# Side-chain changes in a nanobody designed against a KTSC domain

The site on this KTSC domain-containing protein from Paraburkholderia poses a mixed chemical problem. Loops bearing serine and glutamine lie beside a lysine-bearing helical stretch and aromatic strand residues, so a binder must accommodate hydrogen-bonding groups, positive charge and nonpolar surface together. All structures and binding outcomes here are computed, and none is measured experimentally.

Target sequence: METNHITLDSVESSQIGAIGHDPLTNTLAMQFKAKKDAPVYHYANVDAAMFEALKTAESVGKHFATHIKAFPQKYPCTRIPAPEVEV

Starting nanobody: QVQLVETGGGLVQAGGSLRLSCATSGFIDEDDVMGWYRQAPGKERELVASINDDGGANYADSVKGRFTISRDNAKNTISLEMNSLKPDDTAVYYCNIILLDPDEEPNWGQGTQVTVSS

The two are predicted to dock like this:
């Protein structure tokens, strides 16, 4: 059984590179600007309304910082391992 | 690099007030959010208030209605006005830029001690 993949879309931000969402699990996926092989982070308990607000915010970085990152007990973060190399 | 100096802590009776100040230097991206954190003995550091560049603020539930974060861009300062203080507010208070990438290590200052006696 393979884990679900969350599609990431690029965003303009000083710190965030891409975001995605799985509405079945209420999981926000986030990739920060990094040199290469950046890990994906999952934030729990992010419903579709919260994701839409983040996606359409004037500043995605500012919105994430103030509404999600600031509340780690409500939105726990999990680091997702880098993808395996395919043959 | 941004440098941060916290001041304004002290000893105060329960129900009292204090105003903390954070002097900032260097360049802070307008996309970045500033925050006040606190760390009580034996506990993890927690964010208690945040403020963005246009003055929008958010608060932890434990301090809502009692603390007010403010920003003075002309003086490059972030302040935390603390009212109705409780013994549970006793902690070292720190200011910082809210780093979004969990793999990044924040650069903390010395902080300022707040002690609330009953």
């Amino acid at each position: 059984m393979e884990t679900n993949h969350i599609t990431l879309d690029s965003v303009e931000s000083s710190q965030i590179g891409a975001i995605g969402h799985d509405p079945l699990t209420n999981t926000l996926a986030m990739q920060f600007k990094a040199k290469k092989d950046a890990p994906v982070y999952h934030y729990a308990n992010v419903d579709a309304a919260m994701f839409e607000a983040l996606k359409t915010a004037e500043s995605v970085g500012k919105h994430f910082a103030t509404h999600i990152k600031a509340f780690p007990q409500k939105y726990p973060c999990t680091r997702i391992p880098a993808p395996e190399v395919e043959v | 690099q941004v440098q941060l100096v916290e001041t304004g802590g002290g000893l105060v009776q329960a129900g009292g007030s204090l105003r903390l100040s954070c002097a900032t230097s260097g360049f802070i991206d307008e996309d970045d959010v500033m925050g006040w954190y606190r760390q009580a003995p034996g506990k993890e550091r927690e964010l208690v208030a945040s403020i963005n560049d246009d003055g929008g603020a958010n608060y932890a539930d434990s301090v809502k209605g009692r603390f007010t974060i403010s920003r003075d861009n002309a003086k490059n300062t972030i302040s935390l006005e603390m009212n109705s203080l409780k013994p549970d507010d006793t902690a070292v208070y720190y200011c910082n830029i809210i780093l979004l990438d969990p793999d990044e290590e924040p650069n903390w200052g010395q902080g300022t001690q707040v002690t609330v006696s009953s």

Numbering is sequential along each chain, with no antibody scheme applied. Every change is made to the running best, initially the starting nanobody.

## D32->Y/Y59->S

Binder D32 in CDR1 hydrogen-bonds to target Q15, while binder Y59 in CDR2 has no lasting contact. When both changes are applied, predicted binding persists about unchanged, and neither is kept. Y32 packs against Q15, the new serine makes no stable contact, and binder L100 loses its backbone hydrogen bond to target K69. The added packing may offset the lost bonds.

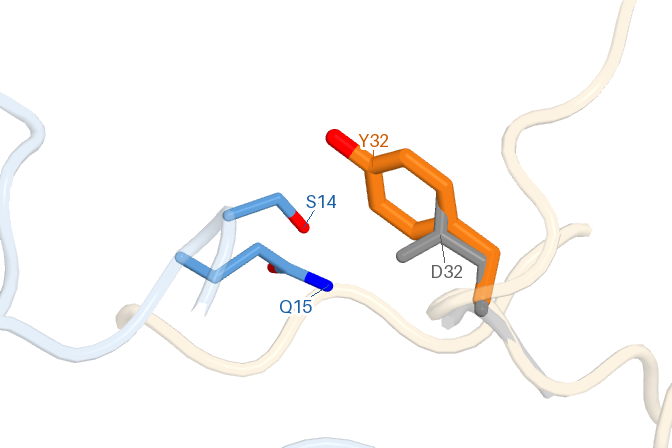
D32->Y near target S14 and Q15, with the old side chain gray, the new one orange and target residues blue. The close-ups each come from a single predicted structure, whose polar contacts are dashed; the text follows the consensus of the predictions, so the two can differ.

## D31->P/I98->L

Binder D31 in CDR1 hydrogen-bonds to target S59, and I98 in CDR3 grazes target Q15, A65 and K69. The predicted effect of the pair is weaker binding, so it is dropped. The variant cannot be placed reliably. Proline removes a polar group and constrains the backbone, but its effect is inseparable from the leucine's.

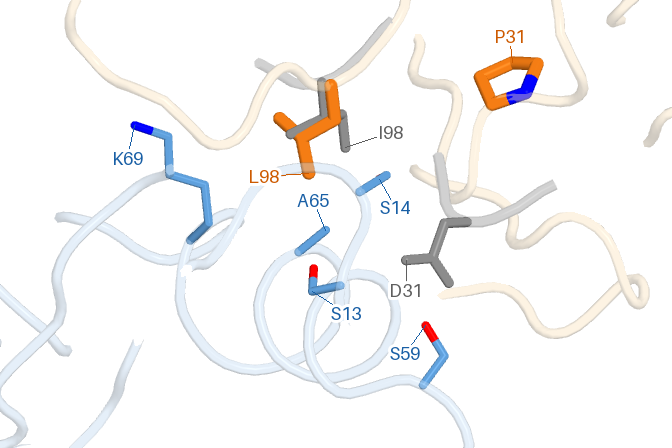
D31->P/I98->L overlaid on the earlier pose, with target S13, S14, S59, A65 and K69.

## D31->Y/V33->Y/N58->L

Binder D31 bonds to target S59, V33 in CDR1 rests against target K62, A65 and T66, and N58 in CDR2 brushes T66. This variant is predicted to bind less strongly than the running best and is discarded. Its pose is uncertain, though two added rings could plausibly crowd CDR1 against the target.

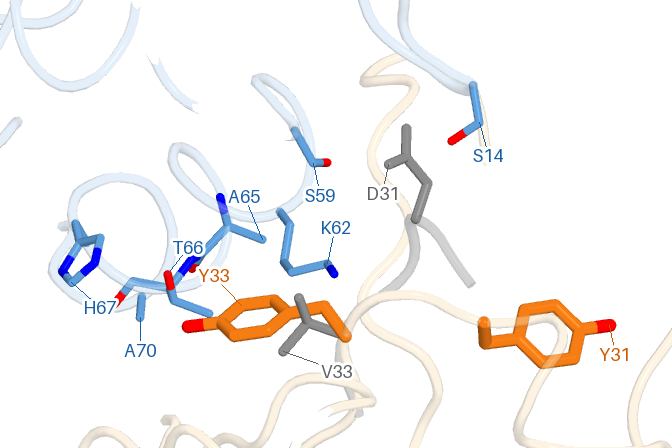
D31->Y/V33->Y overlaid on the earlier pose, with target S14, S59, K62, A65, T66, H67 and A70.

## N58->Y

Binder N58 has only marginal contact with target T66. Against the running best, tyrosine is predicted to leave binding about the same, and it is not adopted. Y58 packs against target T66 and H67 and hydrogen-bonds to H67. The ring evidently fits, but added contacts need not bring a predicted gain.

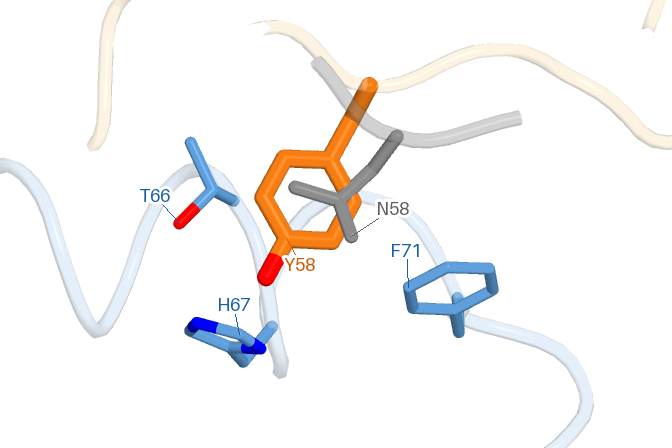
N58->Y beside target T66, H67 and F71.

## D31->E/D53->S/L99->H

Binder D31 bonds to target S59, D53 in CDR2 forms a salt bridge with target K62, and L99 in CDR3 skims target Q15 and K69. With these changes applied, predicted binding strengthens, and the variant becomes the running best.

E31 hydrogen-bonds to target S13 and S14 and to the backbone of S14 and Q15, and also packs against G61. Its extra methylene probably brings the carboxylate within reach of this loop's donors. S53 hydrogen-bonds to K62, binder D54 takes over the salt bridge, and the H99 backbone bonds to K69. Binder L100 loses its backbone bonds to Q15 and K69. This comparison cannot apportion credit among the changes.

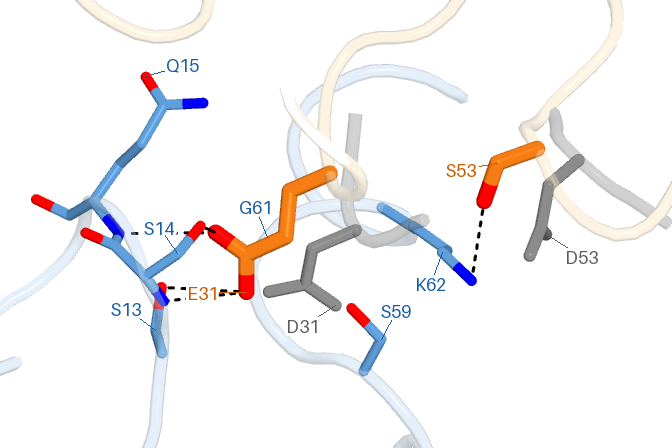
D31->E/D53->S with target S13, S14, Q15, S59, G61 and K62.

## D29->F/E30->D/H99->P

In CDR1, binder D29 hydrogen-bonds to target S14 and Q15, and E30 lightly touches target K62. The binder's H99 backbone bonds to target K69. The expected effect is that binding gets weaker, and the changes are set aside. No dependable pose emerges. Phenylalanine cannot replace the aspartate's hydrogen bonds and proline lacks a backbone NH, either of which may contribute.

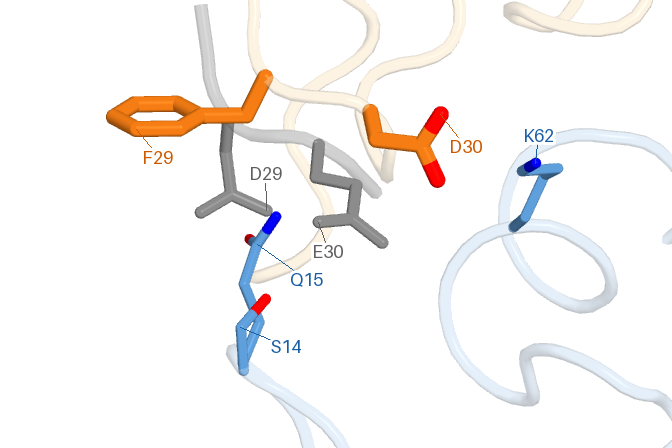
D29->F/E30->D with target S14, Q15 and K62.

## D29->S/E31->S

Binder D29 and E31 together hydrogen-bond to the target's S13–Q15 loop. The double-serine variant is predicted to bind far less strongly than the running best, which stands. Its placement is unresolved. Serine is polar but short and neutral, so this loop may need the reach or charge of at least one carboxylate.

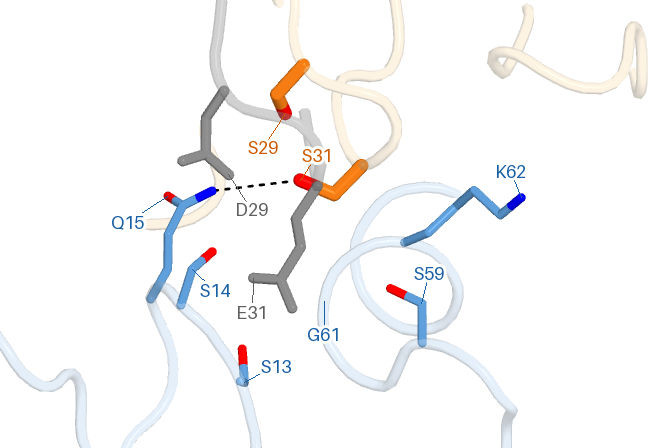
D29->S/E31->S with target S13, S14, Q15, S59, G61 and K62.

## D103->Y

Binder D103 in CDR3 forms a salt bridge with target K35 and a hydrogen bond with target Y41. Tyrosine is predicted to make a poorer binder than the running best and is not retained. The model finds no convincing arrangement. A bulky neutral ring may suit this positively charged edge less well than an acid.

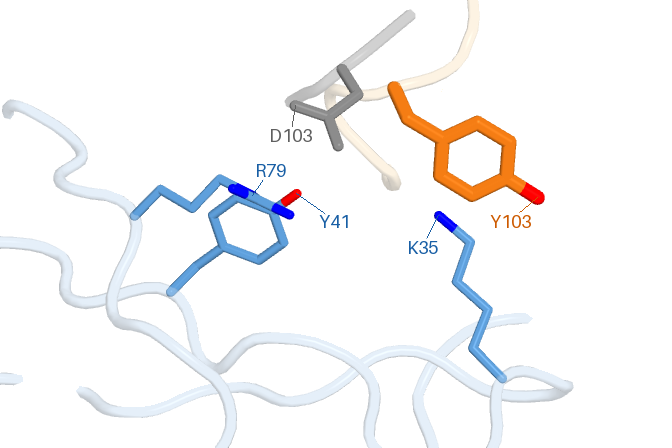
D103->Y near target K35, Y41 and R79.

## L100->G

Binder L100 in CDR3 packs against target Q15, I16, F32, G61, F64 and A65. When it becomes glycine, binding is predicted to strengthen, and the change is carried forward. The G100 backbone hydrogen-bonds to target Q15 and K69, while binder H99 and E31 gain contact with Q15. Binder D101 and D103 lose their salt bridges to target K35. Glycine's small size and flexibility may let the loop settle into polar contacts that outweigh the lost hydrophobic packing.

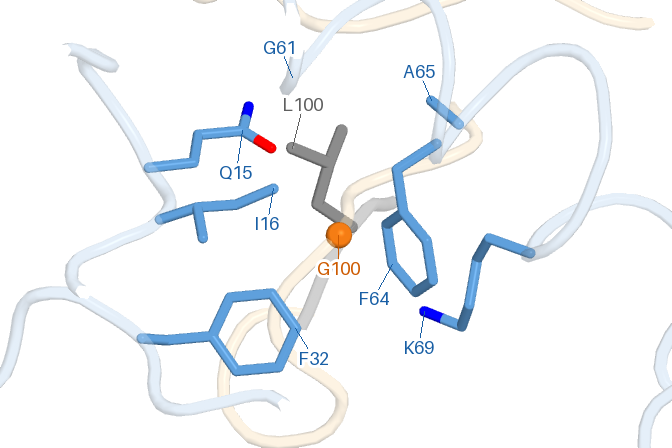
L100->G with target Q15, I16, F32, G61, F64, A65 and K69.

## G56->E

Binder G56 in CDR2 makes no persistent contact. The computed effect of glutamate is stronger binding, and this variant becomes the running best. E56 hydrogen-bonds to target H67, while binder E30 gains a salt bridge to target K62 and binder D54 packs against that lysine. Framework contacts with target F71 and Q73 disappear. The long acidic side chain may anchor CDR2 to the helix and shift the nanobody slightly.

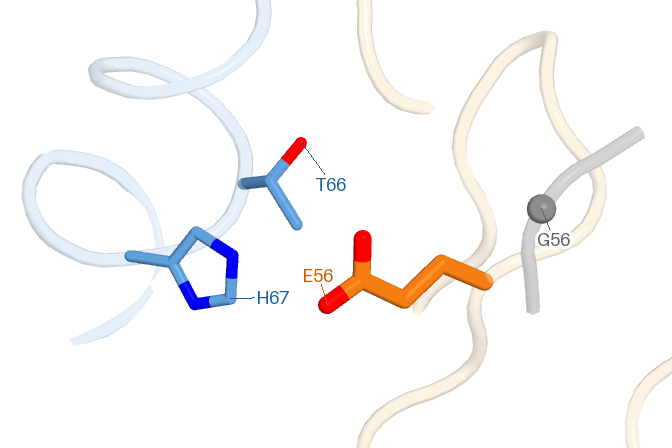
G56->E beside target T66 and H67.

## M34->H/D103->E

Binder M34 in CDR1 has no regular contact with the target, whereas D103 now hydrogen-bonds to target Y41 and pairs with target R79. The variant is expected to bind more strongly than the running best, and both changes are kept. H34 also stays out of steady contact, and E103 only brushes Y41. The contacts do not explain the gain, and neither change is isolated.

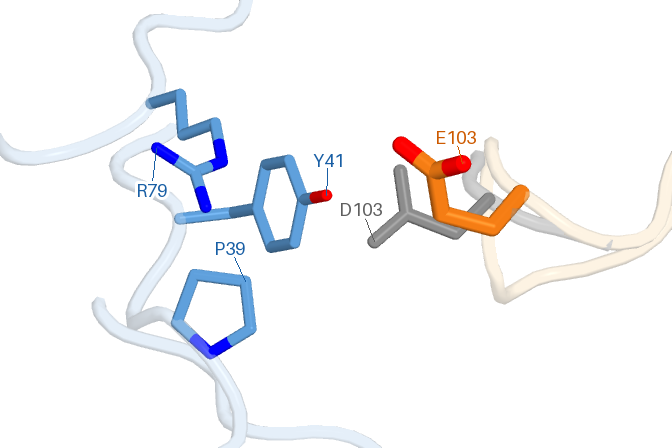
D103->E near target P39, Y41 and R79.

## H99->S

Binder H99 packs against and hydrogen-bonds to target Q15, and its backbone bonds to target K69. Against the running best, serine is predicted to give a poorer binder, so histidine stays. S99 keeps the backbone bond but loses the Q15 contacts, and binder G100 loses its bond to K69. Serine is probably too short to stand in for the imidazole.

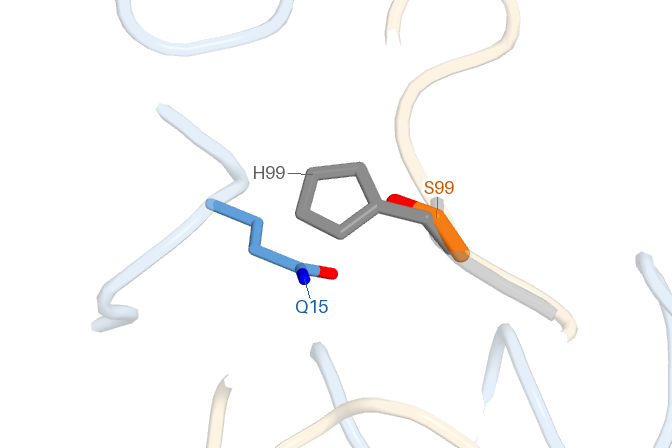
H99->S beside target Q15.

## H99->L

This change restores the starting leucine where binder H99 engages target Q15 and K69. With it applied, predicted binding weakens sharply, and histidine again stays. L99 retains only the backbone bond to K69. Binder G100 loses its bonds to Q15 and K69, and V33 loses contact with target T66, despite small gains elsewhere. Alongside the serine variant, this suggests that the position needs both reach and polarity.

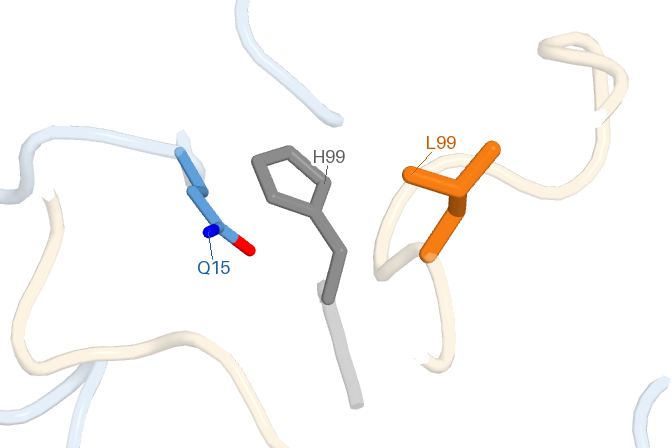
H99->L beside target Q15.

## E56->G

Binder E56, which hydrogen-bonds to target H67, returns to glycine. The predicted effect is much weaker binding, and glutamate is retained. G56 makes no stable contact, the salt bridge from binder E30 to target K62 breaks, and binder N52 loses its hydrogen bond to target T66. This supports the inference that E56 helps hold other residues against the helix.

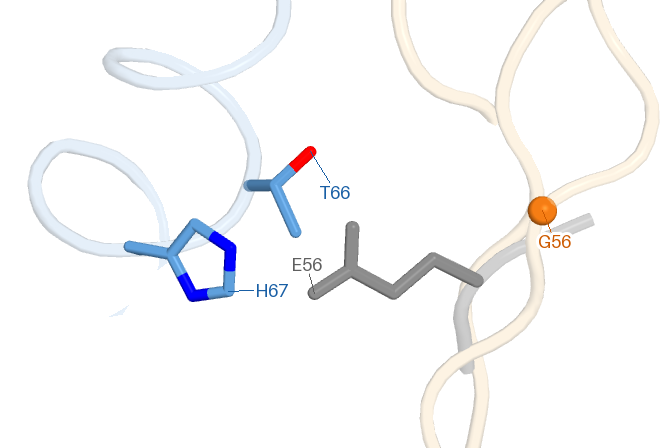
E56->G beside target T66 and H67.

## D29->Y

Binder D29 hydrogen-bonds to target S14 and packs against Q15. The tyrosine variant is predicted to bind less strongly than the running best and is rejected. Y29 lies against both residues without the hydrogen bond, and binder E31 loses its packing on Q15. A carboxylate appears to suit this loop better, consistent with the variants containing F29 or S29.

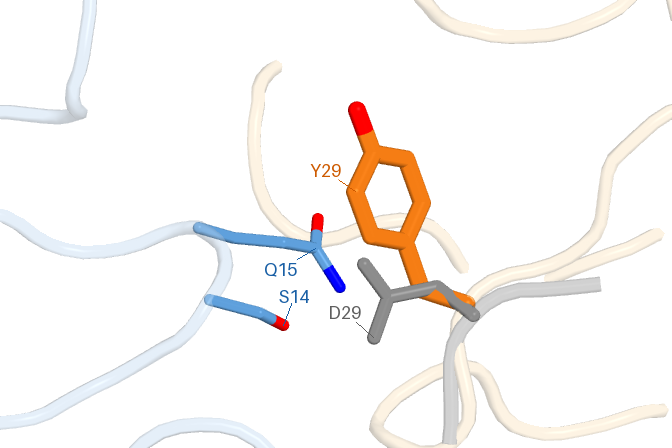
D29->Y with target S14 and Q15.

## N52->R/S53->G

In CDR2, binder N52 packs against target K62 and hydrogen-bonds to target T66, while S53 hydrogen-bonds to K62. The pair is predicted to make a far poorer binder than the running best and is not kept. No trustworthy pose results. Arginine may be repelled by K62 and glycine removes a hydroxyl, but these effects are not separated.

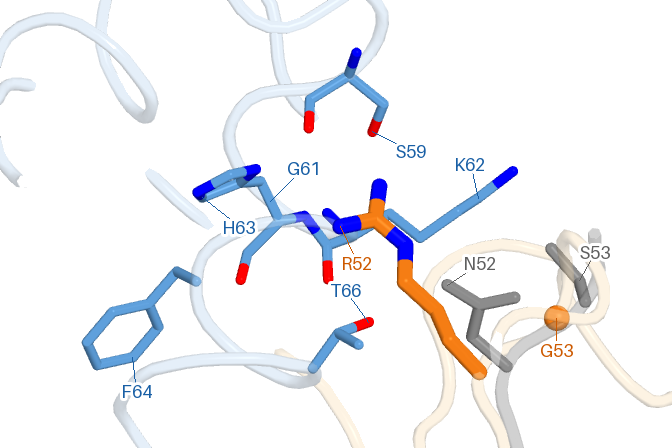
N52->R/S53->G overlaid on the earlier pose, with target S59, G61, K62, H63, F64 and T66.

## The final design and the preferences of the site

The overall best carries D31->E/M34->H/D53->S/G56->E/L99->H/L100->G/D103->E. It is predicted to bind far more strongly than the starting nanobody, with moderate confidence in the modelled interface.

Final nanobody: QVQLVETGGGLVQAGGSLRLSCATSGFIDEEDVHGWYRQAPGKERELVASINSDGEANYADSVKGRFTISRDNAKNTISLEMNSLKPDDTAVYYCNIIHGDPEEEPNWGQGTQVTVSS

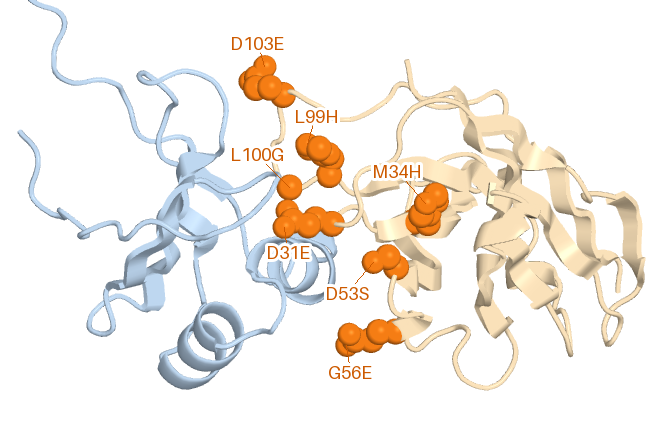
The whole final complex, with the target pale blue, the binder pale orange and side chains that differ from the start as orange spheres.

The predictions favor a largely polar, acidic binding face. At the target's S13–Q15 loop, they favor carboxylates at binder positions 29 and 31, histidine at 99 to engage Q15, and glycine at 100, whose backbone bonds to Q15 and K69. Along the helix, they favor glutamate at binder position 56 for target H67. Binder E30, N52, S53 and D54 surround target K62, and binder E105 pairs with target K69. Packing comes from binder V33 and I98 against the helix and from D101 and P102 against the aromatic strand residues, although these are not tested individually.

The predictions disfavor tyrosine at binder positions 29 and 103, serine or leucine at 99, and removal of the side chain at 56. Less certainly, because the changes come in groups, they argue against losing both acids at 29 and 31, adding proline at 31 or 99, crowding CDR1 with rings, or placing positive charge beside target K62.